Q: The target is a NIPSNAP family containing protein from Nocardioides: MQLRLRTYTLREGREAEFVERWNETLVPLRREVGFEVLGSWFSAATREFVWIVGWPGEGDYDAAEQAYYDSPLRAQVPWDAAEYVEAVDIRAVDDVFTAR

The starting nanobody is: QVQLVESGGGSVQAGGSLRLSCVASGDTSKIQNMGWFRQAPGKEREGVAALRTKDGTTYYADSVKGRFTVSLDNAKNTVYLQMNSLKPEDTALYYCAATSVIIKSLNSLAAAQYWGQGTQVTVSA

Structure prediction before any mutation:
Amino acid sequence: MQLRLRTYTLREGREAEFVERWNETLVPLRREVGFEVLGSWFSAATREFVWIVGWPGEGDYDAAEQAYYDSPLRAQVPWDAAEYVEAVDIRAVDDVFTAR
Amino acid sequence: QVQLVESGGGSVQAGGSLRLSCVASGDTSKIQNMGWFRQAPGKEREGVAALRTKDGTTYYADSVKGRFTVSLDNAKNTVYLQMNSLKPEDTALYYCAATSVIIKSLNSLAAAQYWGQGTQVTVSA
């Protein structure tokens, strides 16, 4: 499964609202189009929201992500991530946790 | 809304040079980063170069450092990719991308809200 580690620096004072909107809106939408959401974490000290999303389907992750952002479903989200997110870091990562 | 239009692709022999251009139009005041991705047939899309529009911070893939230069003309809302010492491995479809959030790494340009249609670069051995 192709994974991305996504780290968002959240705007001060907008953290709780973003977490709520992410849980209520973005997670179900990612799942509906075929992504897996593996987990999410928040560092209060750095205001960083960290989450891992995977593409288990056929084809390239970046193609699936582009289709997600181009979809009518994503276009209907009534808020913009830029209202909550100051900066973003996205990395391709491998699952190395074999001792589960 | 922001629209991005690439130009400057083409065919060149190894060792040659090309300059890609990407003109941004629409609500360009919200753009925080602009840059370039590329995709060769059968490969994942990879970040090539990016810059931060407010302070000029630049990012480059290791494979292009020293050969490619990203630059911005703010007056024209145009980002350029100067590609020198081209290799066959640089053959790809090159996409312009723009973000409304700050990126902290080149690959984070993949979160861009705005994408061009791409311009083909072909480098012959």

A: All structures and binding effects here are computed, not measured, and may be mistaken.

Q: How do I102Y and K104V together alter the way the binder recognises the target?

A: Predicted recognition worsens sharply. In the template, the best design so far, both CDR3 residues hydrogen-bond backbone to backbone with target V88, and K104 also bonds to target T9. The variant cannot be placed reliably, and neither mutation can be singled out.

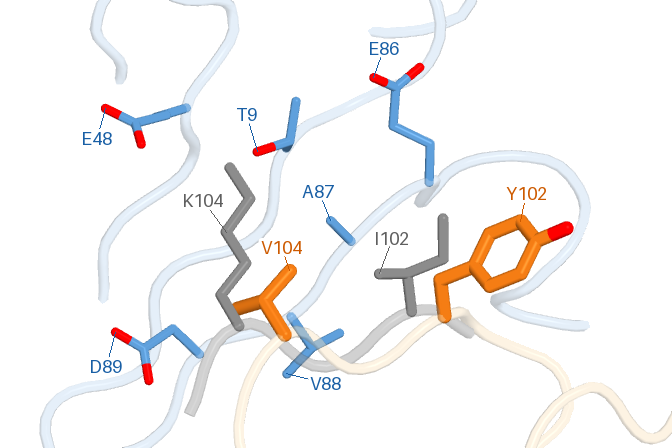
I102Y and K104V near target T9 and E86 to D89, with old side chains gray, new ones orange and target residues blue. The close-ups each come from a single predicted structure, whose polar contacts are dashed; the text goes by what most predictions agree on, which may be fewer bonds.

Q: If the template acquires V101R and I102L, which way would binding move?

A: Far downward, most likely. V101 sits against target A82, V85 and V88, a nonpolar patch that may reject charged arginine. With no dependable model of the variant, L102 could equally be responsible.

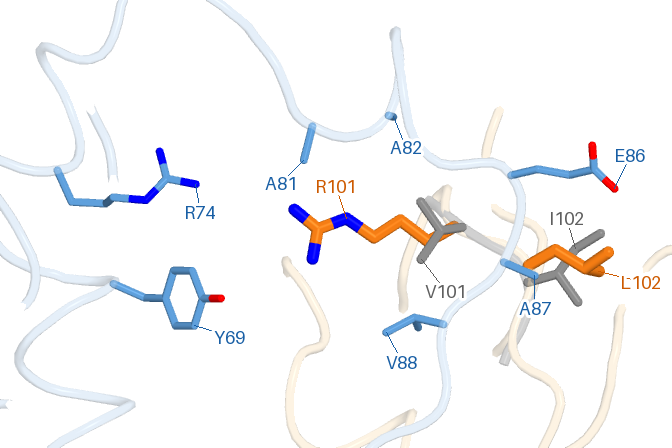
V101R and I102L laid onto the template's pose, near target A82 and E86 to V88.

Q: Would K104E tighten or loosen the grip?

A: Loosen it greatly, by prediction. The lysine lies against target D89, so glutamate plausibly brings like charges together, though its own placement is uncertain.

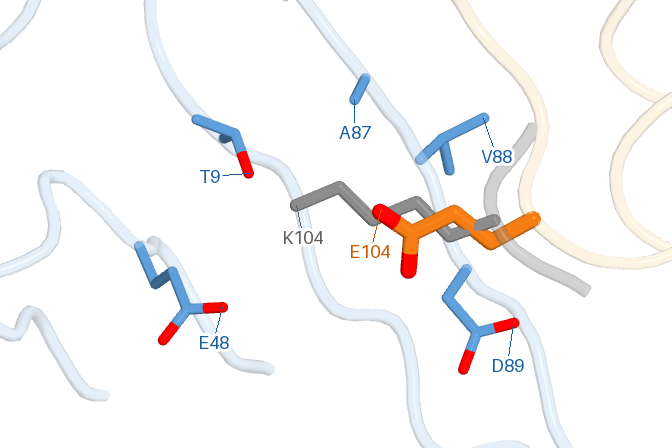
K104E near target T9, E48 and D89.

Q: True or false: the I102V, S108G variant binds less tightly than the template.

A: True, it is predicted to. V102 loses contact with target E86 and A87. G108 reaches target D89 through its backbone, but gives up serine's contact with target V88 and hydrogen bond to target I90. Either loss could matter.

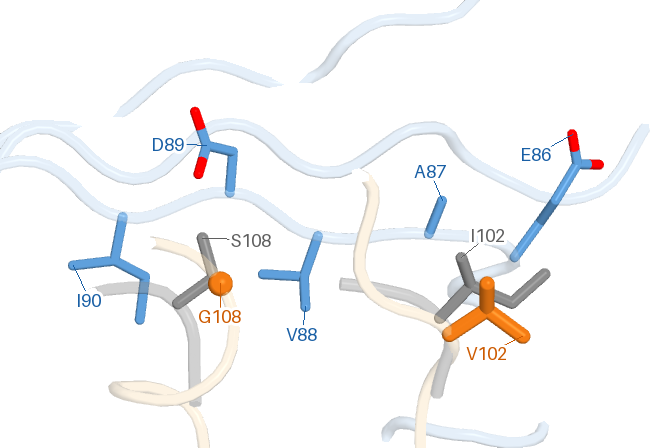
I102V and S108G beside target E86 to I90.

Q: Label I103G as gain, loss or neutral for binding.

A: A large predicted loss. I103 only grazes target V88, so contacts don't explain it, and the variant has no clear binding mode. Glycine may make the loop too flexible.

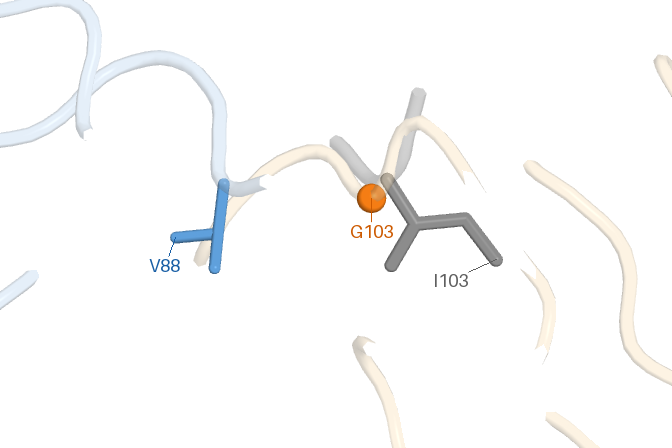
I103G beside target V88.

Q: Can you tell me whether S100D with S105Y improves or worsens binding?

A: Worsens it greatly, in the prediction. S100 brushes target A82, while S105 hydrogen-bonds to target D89. Added charge or bulk may fit poorly, but the new contacts remain unresolved.

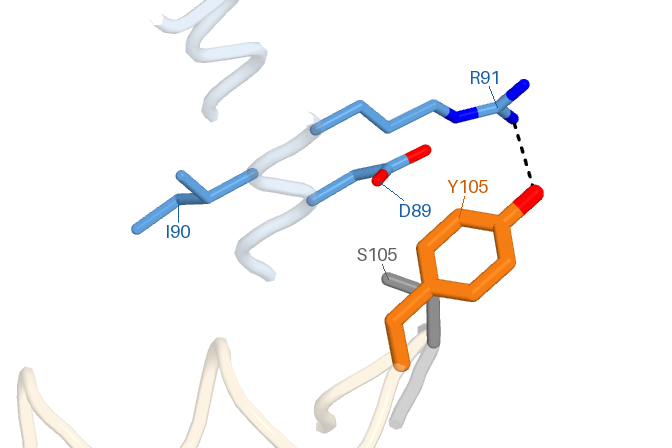
S105Y near target D89, I90 and R91.

Q: How do I103L and N107L alter recognition?

A: It is expected to worsen severely. I103 lightly touches target V88, as N107 does target I90 and A92. Such faint contacts explain little, and no trustworthy arrangement emerges for the leucines.

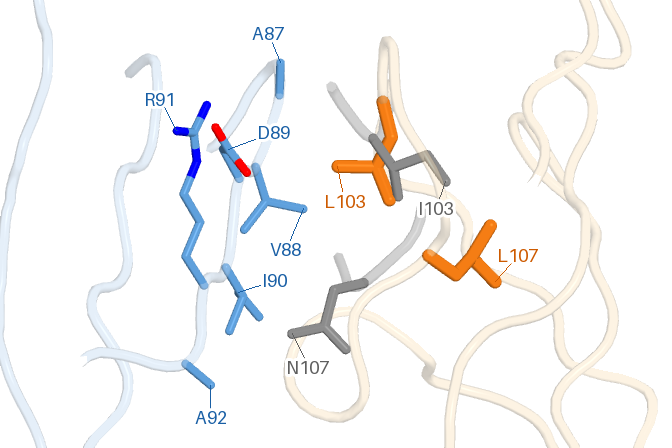
I103L and N107L laid onto the template's pose, along target A87 to A92.

Q: Suppose the template acquires I103V and S105K. Where would binding move?

A: Probably nowhere, so neither is kept. V103 rests more fully on target V88, while K105 trades a hydrogen bond to target D89 for a spot near the like-charged target R91. The effects may cancel.

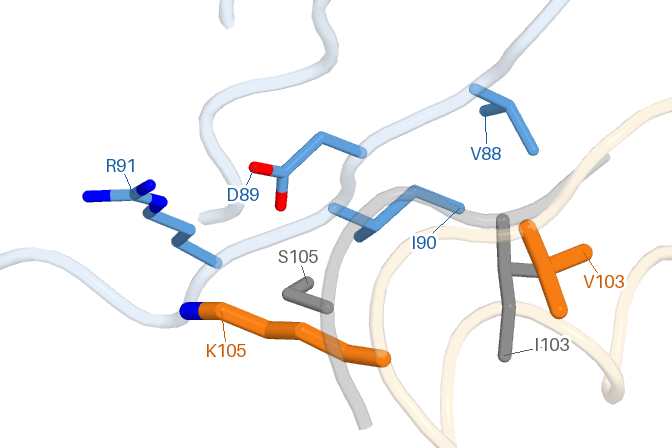
I103V and S105K beside target V88 to R91.

Q: Would I102M with S108L tighten or loosen the grip?

A: Loosen it greatly, the prediction says, leaving no reliable structure. Leucine lacks serine's hydroxyl for bonding to target D89 and I90, though replacing I102, which lies on target A87, may also contribute.

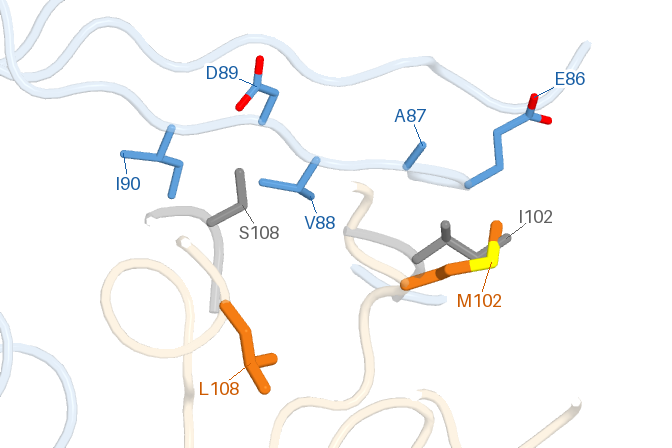
I102M and S108L beside target E86 to I90.

Q: Is A111M a gain, a loss or neutral?

A: A predicted gain, and this variant replaces the starting design as template. Alanine scarcely reaches target I90, whereas methionine settles against target Y8, V88 and I90. Its long, flexible side chain probably covers hydrophobic surface that alanine leaves bare.

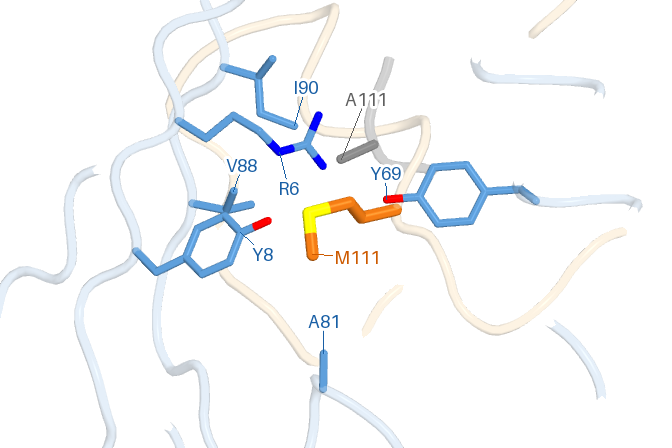
A111M among target Y8, V88 and I90.

Q: Does V101I with A110R improve or worsen binding?

A: Improves it, as modelled, and both join the template. I101 keeps valine's contacts with target A82, A87 and V88 and adds target V85. A110 has no lasting contact, but arginine hydrogen-bonds to target Q66 and leans on target Y69. These additions seem to outweigh hydrogen bonds lost at binder S105 and S108, though the step isolates neither mutation.

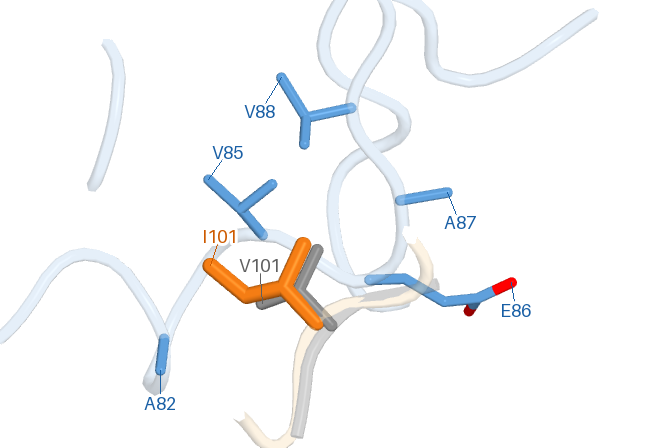
V101I among target A82, V85, A87 and V88.

Q: How do I102V and S105A alter recognition?

A: Predicted recognition is about unchanged, and the template stays. V102 preserves the backbone bonds to target E86 and V88, and A105 loses only a glancing touch on target I90. Binder K104 exchanges its backbone bond to target V88 for a salt bridge with target D89.

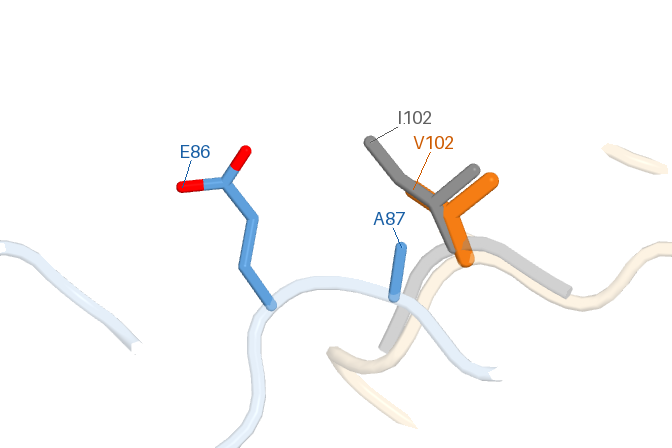
I102V beside target E86 and A87.

Q: If the template acquires I102F, which way would binding move?

A: Steeply downward, most likely. F102 keeps isoleucine's contacts, but binder R110 leaves target Q66 and Y69, and binder S100 loses its bond to target R11. The bulky ring may shift the loop.

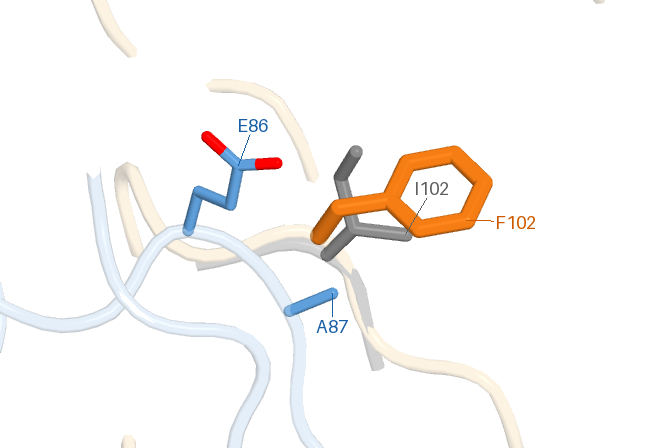
I102F beside target E86 and A87.

Q: Would I101L tighten or loosen the grip?

A: Loosen it, by prediction. Leucine retains target A82, V85 and V88 but misses A87, and binder S100 again loses target R11. Branching next to the backbone, as in isoleucine, may suit this patch better.

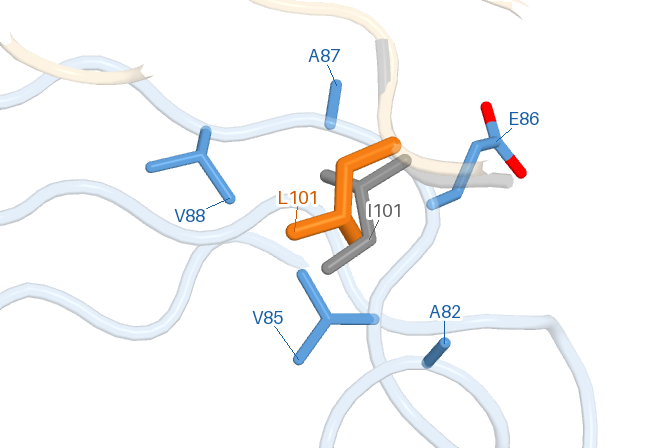
I101L among target A82, V85, A87 and V88.

Q: True or false: the S105N, N107P variant binds less tightly than the template.

A: False; it is predicted to bind more tightly and becomes the template. Where S105 just skims target I90, N105 hydrogen-bonds to that residue's backbone and to target D89. P107 gives up a hydrogen bond to target D62 but may stiffen the loop. The credit belongs to the pair.

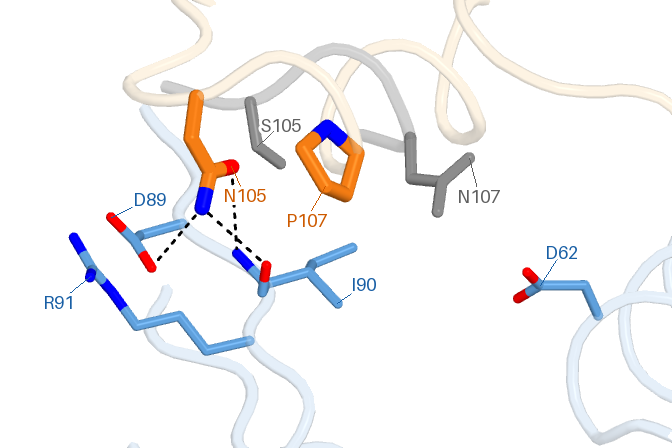
S105N and N107P near target D62, D89 and I90.

Q: Label K30R as gain, loss or neutral.

A: Neutral in the prediction, and it is not carried forward. Neither side chain at this CDR1 position makes lasting contact with the target.

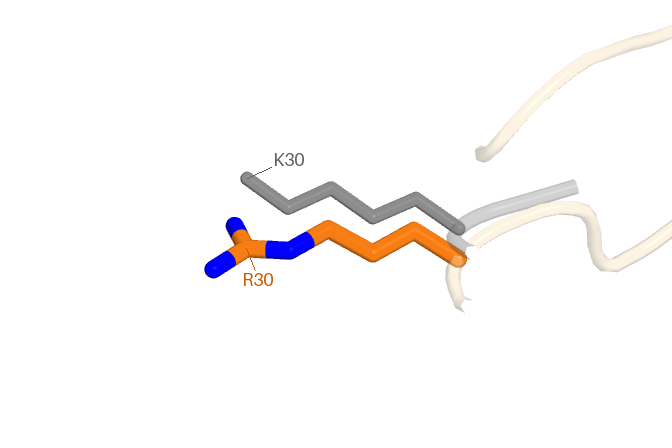
K30R, with no target residue close enough to draw.

Q: Does N105L improve or worsen binding?

A: Worsens it greatly, as computed. Leucine lies against target R91 but loses the hydrogen bonds to target D89 and I90, while binder K104 and S108 lose contacts with target V88. Asparagine's polar amide probably anchors this stretch.

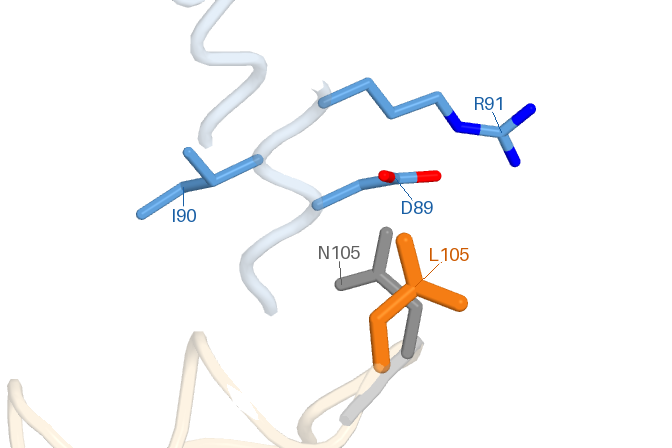
N105L near target D89, I90 and R91.

Q: Which design is best overall?

A: The one carrying V101I, S105N, N107P, A110R and A111M, predicted to bind far better than the start: QVQLVESGGGSVQAGGSLRLSCVASGDTSKIQNMGWFRQAPGKEREGVAALRTKDGTTYYADSVKGRFTVSLDNAKNTVYLQMNSLKPEDTALYYCAATSIIIKNLPSLRMAQYWGQGTQVTVSA

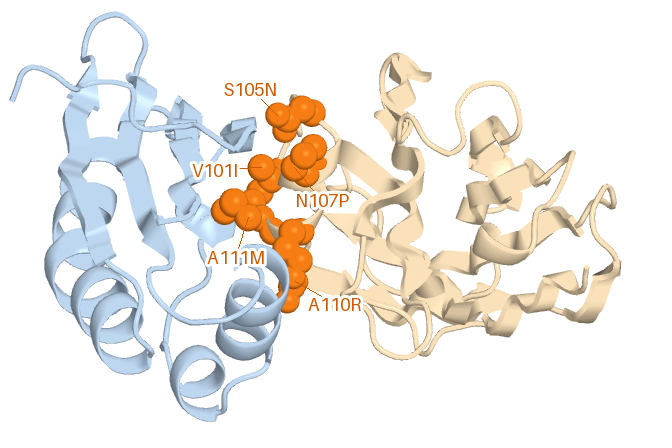
The final complex, target pale blue and binder pale orange, with side chains that differ from the start as orange spheres.

Q: What does this target want from a binder?

A: The predictions favor a CDR3 that pairs its backbone with the target strand at E86 and V88 and covers the nonpolar surface alongside. On the binder, that means isoleucine at 101, methionine at 111, and compact isoleucine or perhaps valine at 102. They also favor lysine at 104 beside target D89, and small hydrogen-bonding residues, N105 and S108, along target V88 to I90. Binder R110 and P107 are supported only as members of pairs.

They disfavor leucine at binder positions 101 and 105, an aromatic ring at 102, glycine at 103 and a negative charge at 104.